The target, the THUMP domain of ribosomal RNA large subunit methyltransferase K/L from Mannheimia succiniciproducens: TQYRALLWSRLSSRILLPIVKTKIYSDLDLYSAVVRQNWLAYFDERVRFLVDFNGTNREIRHTQFGAMRVKDGIVDYFERNGKARPNVDKDYPDIRIHAYLNRDDLVLSLDL

The starting antibody Fv: VH: EVTLKESGPALVKPTQTLTLTCTFSGFSSGSPIMDFGWIRQPPGKALEWLANIYENDKKSYNPSLKNRLTISKDTSKNQVVLTMTNMDPVDTATYYCARAFARDFIVWGQGTMVTVSS VL: DIQMTQSPSSLSASVGDRVTITCLASEDIDDYLAWYQQKPGKAPKLLIYAAKYLQSGVPSRFSGSGSGTDYTLTISSLQPEDFATYYCQQNSGQPVTFGGGTKVEIK

Predicted complex (target, then binder):
């Protein structure tokens, strides 16, 4: 919640549903945190989504790379559960997933 | 550093069942993802994926071999096991285990050659 | 199944040459492509993942590019230790499939 308030203080009032708060020391840690999350509790494989990744650290040095790893974890979760991969849609996503990385602290949230 | 070593018979007769064991070691603390796969390579030919096992014990198999393959994992023994039934001379290959990360194979064992002949 | 067509099947080049290997997927694989190097008698080694990102410890003379169905591995300045067979691999869909390989020989 403090991260949400600090991160979005310049944006319009939005409600972010925090899903994961964890420490990320590596590329593997990022993927692991995402693939272990129960995404089916929030949406099914027919949803189009988009990952917004903000922040970097020593290991995740580019936001595009961070976004890719979050996407990879989500799609792999669905495939491992016998579902089709949900599609990314940059223009008209049904759900946005916000990732904020501050040093080693990662927060993943749904943008409702 | 993660290392992987395959073990199993070098020679198998047609129709027999092959069992291969992959022993892994060198994991750092922090509970990294423990996903593994098996890949084979016939002499002088391309690589062929066989199966993956994920840390949540979900599995995926090459559909062309699905009825012949079983993959399992015993993390207390640091082992991944592949069983392949009804072996045929066309199954002669080097068999590799590998650590998977997002379905890429980031660390490979040295491989074990399995020859299927009478 | 997603077919991976790799070309050329073999090539010869001199030390210092720029080498390009291509991989064509039978359908859009959305950058879910890896490149592997395999030296004789050795296991494959991951070079490039997600079409363009270098695996840790891989020299910067290796690069990946492409999108959709068409992907390329480039070695900007071939070194003697780069003679090997190179394979592409898609992991967009199951089964995971590999290209037929490209053997790079150094003259």
């Amino acid at each position: 919640t403090q991260y949400r308030a600090l991160l979005w203080s310049r944006l319009s009032s939005r409600i972010l549903l925090p899903i994961v708060k964890t420490k990320i020391y590596s590329d593997l840690d990022l993927y692991s945190a995402v693939v272990r999350q129960n995404w089916l509790a929030y949406f099914d494989e027919r949803v189009r989504f988009l990952v917004d990744f903000n922040g970097t650290n020593r290991e995740i040095r580019h936001t595009q790379f961070g976004a890719m790893r979050v996407k990879d974890g989500i799609v792999d979760y669905f495939e491992r559960n016998g579902k089709a991969r949900p599609n990314v849609d940059k223009d008209y996503p049904d759900i946005r997933i916000h990732a904020y990385l501050n040093r080693d602290d990662l927060v993943l949230s749904l943008d409702l | 550093e993660v290392t992987l070593k395959e073990s199993g018979p070098a020679l198998v007769k047609p129709t027999q069942t092959l069992t291969l064991t992959c022993t892994f070691s060198g994991f750092s603390s922090g509970s990294p993802i423990m996903d593994f796969g098996w890949i084979r390579q016939p002499p002088g030919k391309a690589l062929e994926w066989l199966a993956n096992i994920y840390e949540n014990d979900k599995k995926s198999y090459n559909p062309s071999l699905k009825n012949r393959l079983t993959i399992s994992k015993d993390t207390s023994k640091n082992q991944v096991v592949l069983t392949m039934t009804n072996m045929d001379p066309v199954d002669t290959a080097t068999y590799y285990c590998a650590r998977a990360f997002a379905r890429d194979f980031i660390v490979w064992g040295q491989g074990t050659m399995v020859t299927v002949s009478s | 199944d997603i077919q991976m067509t790799q070309s050329p099947s073999s090539l010869s080049a001199s030390v210092g040459d720029r080498v390009t290997i291509t991989c064509l997927a039978s359908e859009d694989i959305d950058d879910y492509l890896a490149w592997y190097q395999q030296k004789p008698g050795k296991a494959p080694k991951l070079l490039i993942y997600a079409a363009k990102y270098l695996q840790s410890g891989v020299p910067s003379r290796f690069s990946g590019s492409g999108s959709g169905t068409d992907y390329t591995l480039t070695i900007s300045s071939l070194q003697p230790e780069d003679f090997a067979t190179y394979y592409c691999q898609q992991n967009s869909g199951q089964p995971v499939t590999f290209g037929g390989g490209t053997k790079v020989e150094i003259k």

The site was mostly helical, with hydrophobic patches at L28/Y31 and F65/M68 set among charged residues such as R36, D76, E79, R80 and, on a loop, R85. Antibody residues are labelled heavy or light and numbered sequentially along each chain; unlabelled residues belong to the target. All structures and outcomes here were computed, and none was confirmed by experiment.

## Design 1: heavy I33Q

Heavy I33, which rested against L28, Y31 and S32, became glutamine. The variant was predicted to bind about as avidly as the start, which remained the working design. Glutamine only grazed its surroundings, suggesting that isoleucine's packing had contributed little.

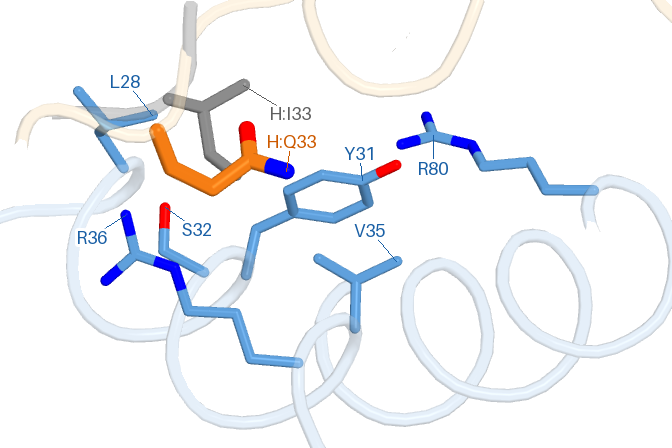
Heavy I33Q near L28, Y31 and S32, with the old side chain gray, the new one orange and target residues blue. Each close-up shows one of several predicted models, with close polar atoms joined by dashes; only those that persist from model to model count as bonds in the text.

## Design 2: heavy S31R and Y54E

Heavy S31, whose backbone hydrogen-bonded to R36, became arginine, and heavy Y54, which lay against R80, became glutamate. Set against the working design, predicted binding was far inferior. No reliable pose emerged, and the two edits' effects could not be separated.

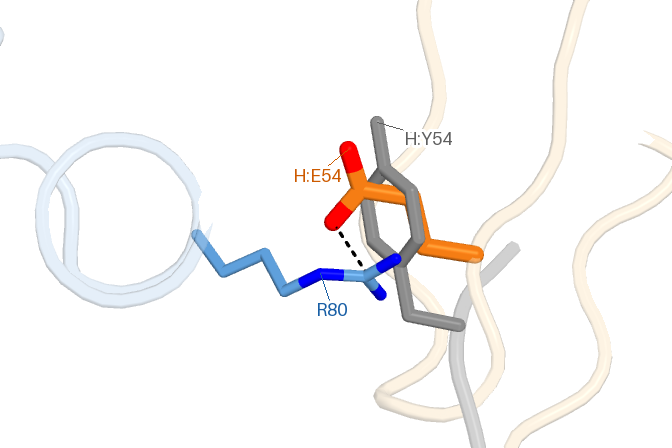
Heavy Y54E beside R80.

## Design 3: heavy I33W and Y54E

Heavy I33W enlarged the side chain facing L28, Y31 and S32, while heavy Y54E again replaced the ring beside R80. The pair was predicted to be highly detrimental, and the pose was uncertain. Suspicion fell on the shared glutamate, although it was never tested alone.

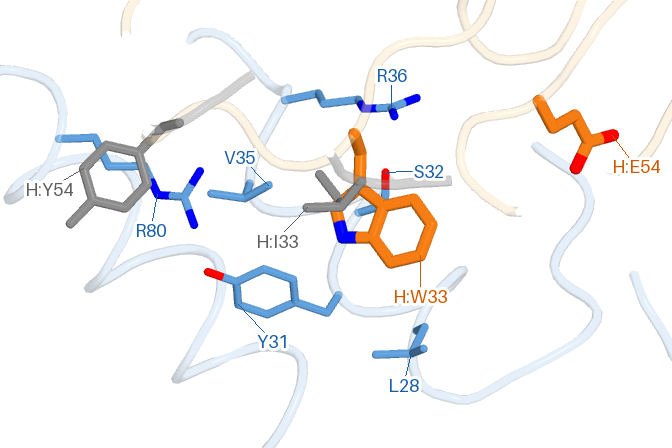
Heavy I33W and heavy Y54E with L28, Y31, S32 and R80.

## Design 4: heavy S31Q

Glutamine replaced heavy S31, a hydrogen-bond partner of R36. This binder was expected to hold the target about as avidly as the working design. The bond survived, probably because it used the backbone rather than the side chain.

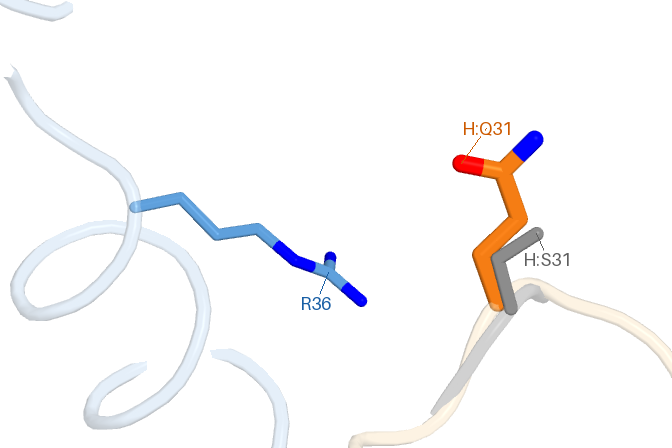
Heavy S31Q beside R36.

## Design 5: heavy D35E and K58D

Heavy D35E lengthened the acid salt-bridged to R80, and heavy K58D reversed a charge that skimmed R80 and N81. Modelled binding was inferior to the working design's. The longer acid may have strained the bridge, but there was no dependable pose, and either edit could have been responsible.

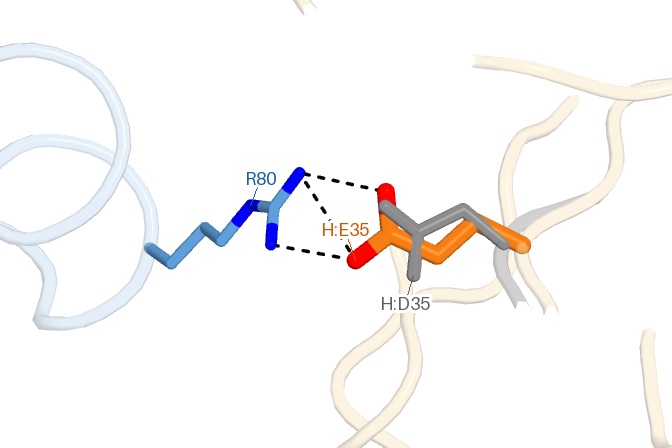
Heavy D35E beside R80.

## Design 6: heavy K58S

Heavy K58, in only faint contact with R80 and N81, became serine. The edit was predicted to benefit binding and entered the working design. Serine hydrogen-bonded to the backbone of R80, although heavy I33 lost its packing against L28. The new bond, and removing a positive charge near an arginine, may both have helped.

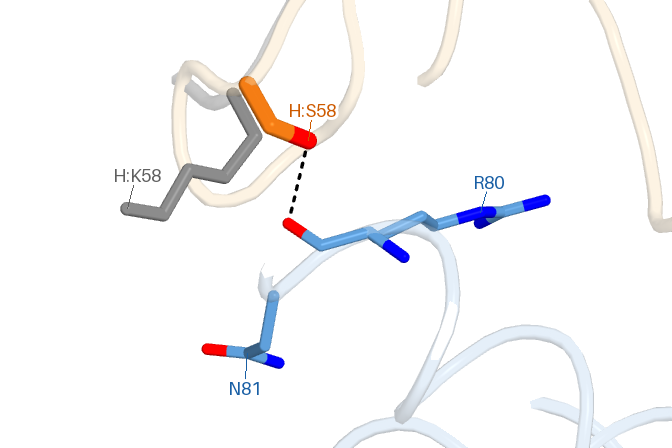
Heavy K58S with R80 and N81.

## Design 7: light S92Y

Tyrosine replaced light S92, whose backbone hydrogen-bonded to R85. The variant was expected to bind about as avidly as the working design and was not kept. The ring lay against R85, but that hydrogen bond disappeared, as did the one from heavy S58 to R80. Gains and losses perhaps cancelled.

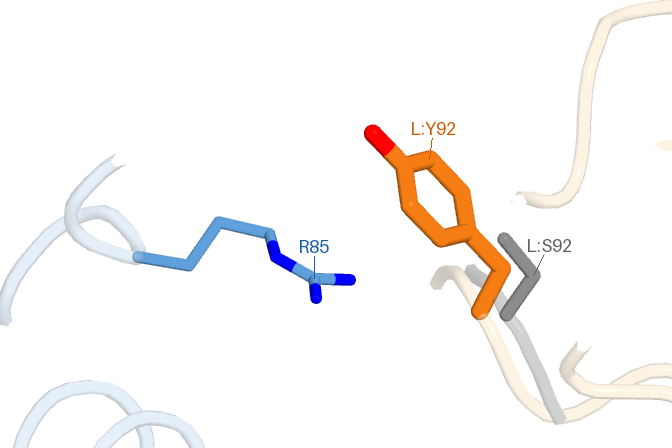
Light S92Y beside R85.

## Design 8: light V96Y

Light V96, which had no lasting target contact, became tyrosine. Computed binding was far superior, and this became the working design. Tyrosine merely brushed E79, and light Y32 lost its hydrogen bond to D72, so these contacts did not explain the gain. The larger residue may have braced neighbouring antibody loops.

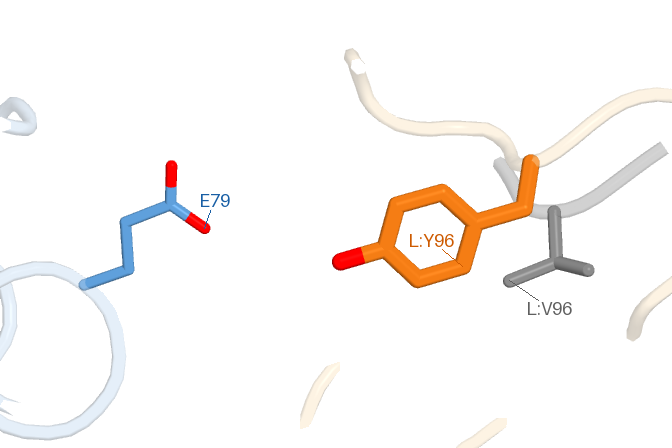
Light V96Y near E79.

## Design 9: heavy I33V

Heavy I33, now against L28 and S32, was trimmed to valine. The edit was predicted to be roughly neutral and was set aside. Valine met Y31, S32 and R36 and made a backbone hydrogen bond to S32, while heavy A102 lost one to R80, plausibly an even trade.

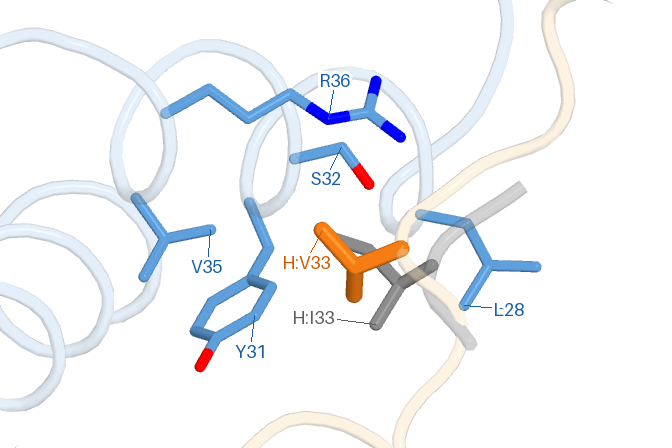
Heavy I33V among L28, Y31, S32 and R36.

## Design 10: heavy S58G and light Y53F

Heavy S58G removed the side chain bonded to R80's backbone, and light Y53F took the hydroxyl off a ring touching F65 and M68. This binder was expected to bind less avidly than the working design. Phenylalanine retained both contacts, whereas glycine hardly reached R80. That pointed toward the lost serine bond, but other contacts shifted too, and neither edit was isolated.

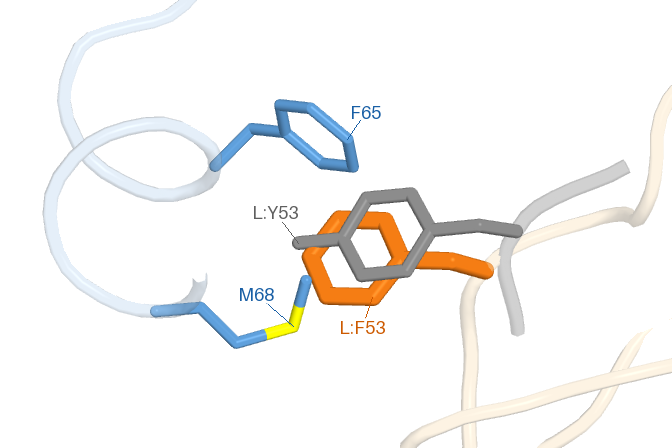
Light Y53F with F65 and M68.

## Design 11: heavy Y54V

Valine replaced heavy Y54 alongside R80. Predicted binding was essentially indistinguishable, so the working design stood. Heavy A102 lost its bond to R80, but valine still leaned on that arginine, suggesting that a smaller nonpolar surface could substitute for the ring.

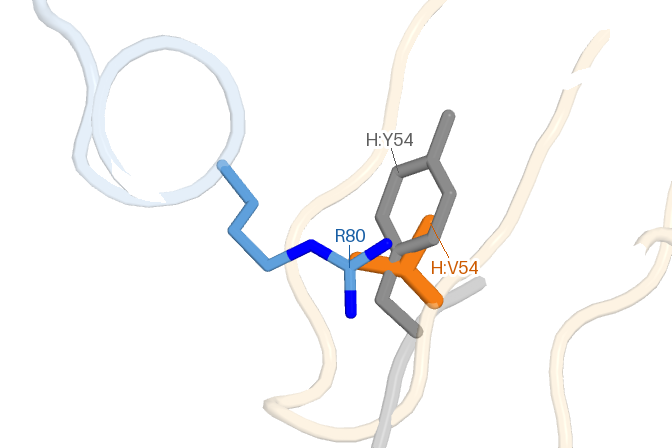
Heavy Y54V beside R80.

## Design 12: heavy I33Y and light S92Y

Tyrosines replaced heavy I33, against L28 and S32, and light S92, hydrogen-bonded to R85. Together they were predicted to be beneficial, and both joined the working design.

Heavy Y33 spread across L28, Y31, S32, V35 and R36 and hydrogen-bonded to R80. Light Y92 held R85 through both packing and a backbone hydrogen bond. This broader coverage apparently outweighed hydrogen bonds lost from heavy S31, heavy S58 and heavy A102. Light S92Y had been neutral alone, but in an earlier background, so the credit stayed with the pair.

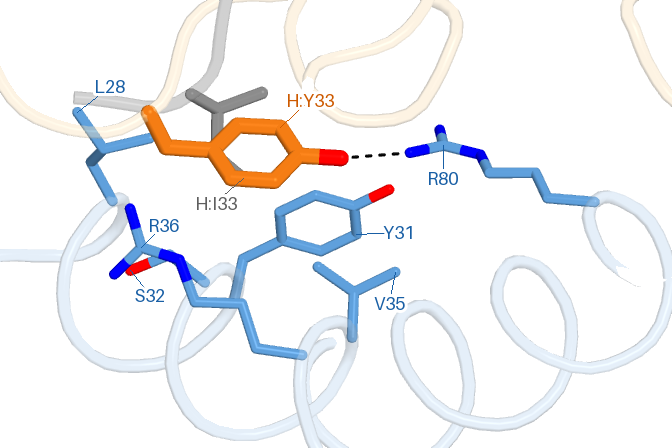
Heavy I33Y with L28, Y31, S32, V35, R36 and R80.

## Design 13: light Y92I

Light Y92, packed against and bonded to R85, became isoleucine. The variant was predicted to bind less avidly than the working design. Isoleucine scarcely met R85 and the backbone bond was gone. A branched side chain probably fitted the flat end of arginine less well than a ring.

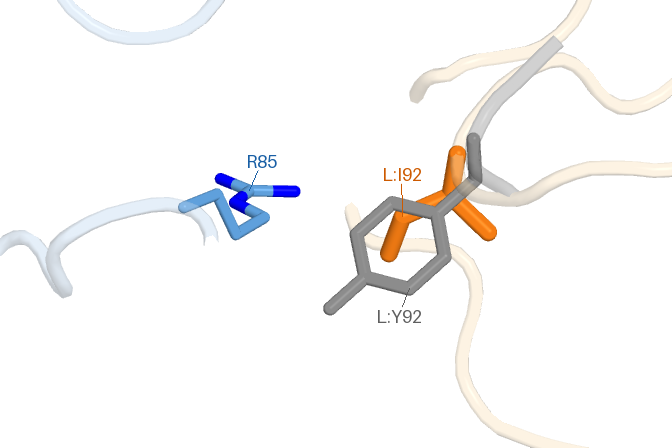
Light Y92I beside R85.

## Design 14: light Y53V

Light Y53, lying on F65 and M68, became valine. Compared with the working design, modelled binding was far inferior. Valine made no persistent target contact and was presumably too short to reach this hydrophobic patch.

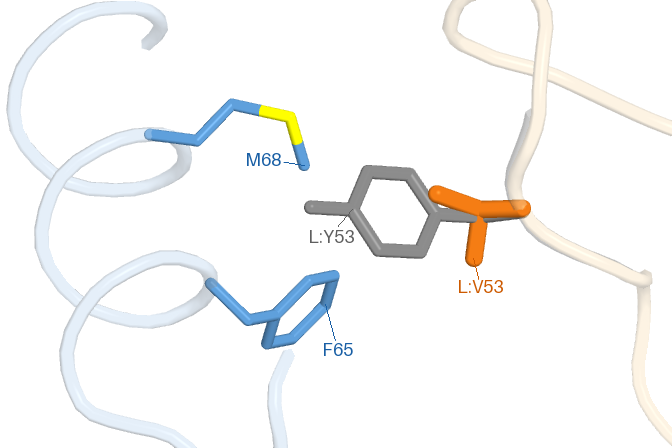
Light Y53V with F65 and M68.

## Design 15: heavy Y33V and D104T

Heavy Y33V removed the ring that stretched from L28 to R36 and bonded to R80, while heavy D104T changed a residue without stable target contact. The combination was predicted to be detrimental relative to the working design. Valine kept Y31, S32 and R36 but gave up L28, V35 and R80. That shorter reach was a plausible cause, though threonine, also out of contact, could have acted indirectly.

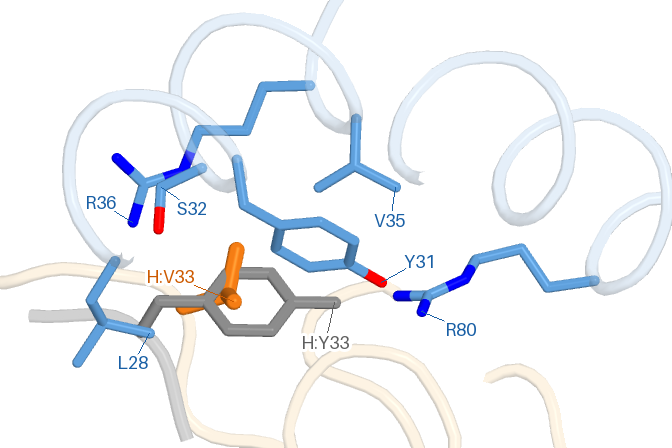
Heavy Y33V with L28, Y31, S32, V35, R36 and R80.

## Design 16: light Y49R and Y53N

Light Y49, a framework residue against F65, became arginine, and light Y53, on F65 and M68, became asparagine. This binder was expected to bind far less avidly than the working design. Arginine formed a salt bridge with D27 but sat near positively charged R69, and asparagine retained only F65. Repulsion and reduced aromatic cover likely outweighed the new bridge.

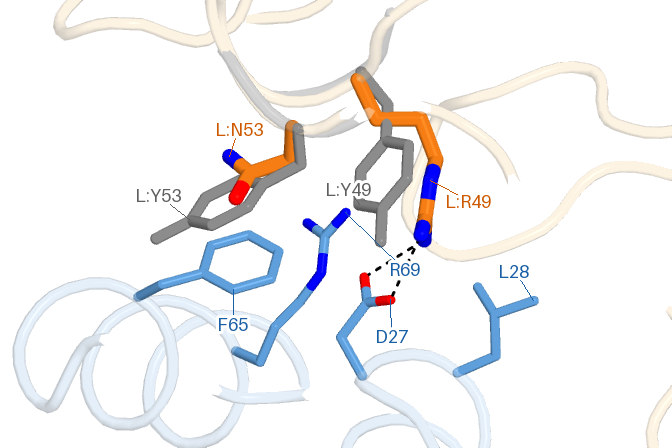
Light Y49R and light Y53N with D27, L28, F65 and R69, the old binder overlaid on the new pose.

## Design 17: heavy E55R

Heavy E55, salt-bridged to R36, became arginine. Predicted binding was far inferior to the working design's. No trustworthy pose was available, but turning an attractive charge pair into a repulsive one was the likely reason.

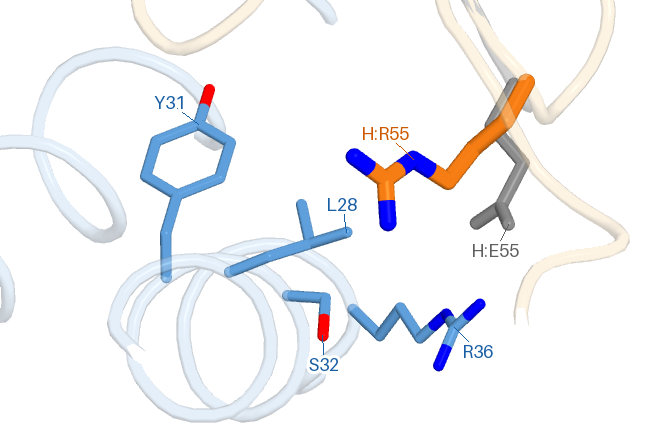
Heavy E55R near L28, Y31, S32 and R36, the variant overlaid on the earlier design's pose.

## What the predictions favored

Design 12 ranked highest, with predicted binding far better than the start's. It carried heavy I33Y, heavy K58S, light S92Y and light V96Y.

Its sequence: VH: EVTLKESGPALVKPTQTLTLTCTFSGFSSGSPYMDFGWIRQPPGKALEWLANIYENDSKSYNPSLKNRLTISKDTSKNQVVLTMTNMDPVDTATYYCARAFARDFIVWGQGTMVTVSS VL: DIQMTQSPSSLSASVGDRVTITCLASEDIDDYLAWYQQKPGKAPKLLIYAAKYLQSGVPSRFSGSGSGTDYTLTISSLQPEDFATYYCQQNYGQPYTFGGGTKVEIK

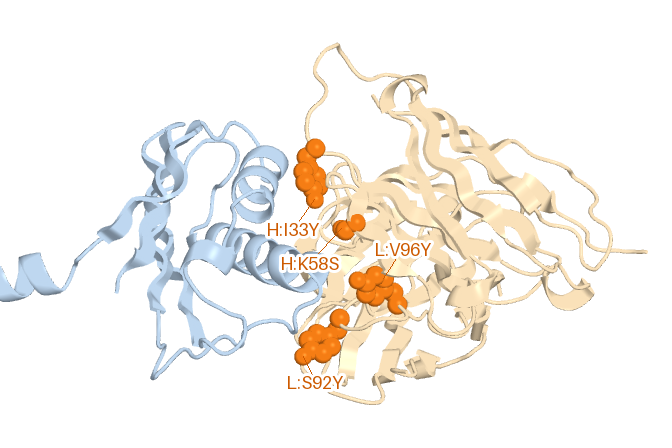
The final complex, with the target pale blue, the binder pale orange and side chains that differ from the start as orange spheres.

The predictions favored aromatic cover for both hydrophobic patches: heavy Y33 and heavy F101 over L28 and Y31, light Y49 on F65, and light Y53 across F65 and M68. Complementary charges accompanied them, with heavy E55 facing R36, heavy D35 facing R80, and heavy R103 facing D76 and E79, although heavy F101 and heavy R103 were never varied.

They also favored a small hydrogen-bonding serine at heavy 58, tyrosine at light 96, and tyrosine at light 92 in company with heavy Y33. Heavy 31 tolerated glutamine, and heavy 54 tolerated valine. The clearest things to avoid were a positive charge at heavy 55, a short side chain at light 53 and isoleucine at light 92. Glutamate at heavy 54 and arginine at light 49 also looked unfavorable, but only on the evidence of paired edits.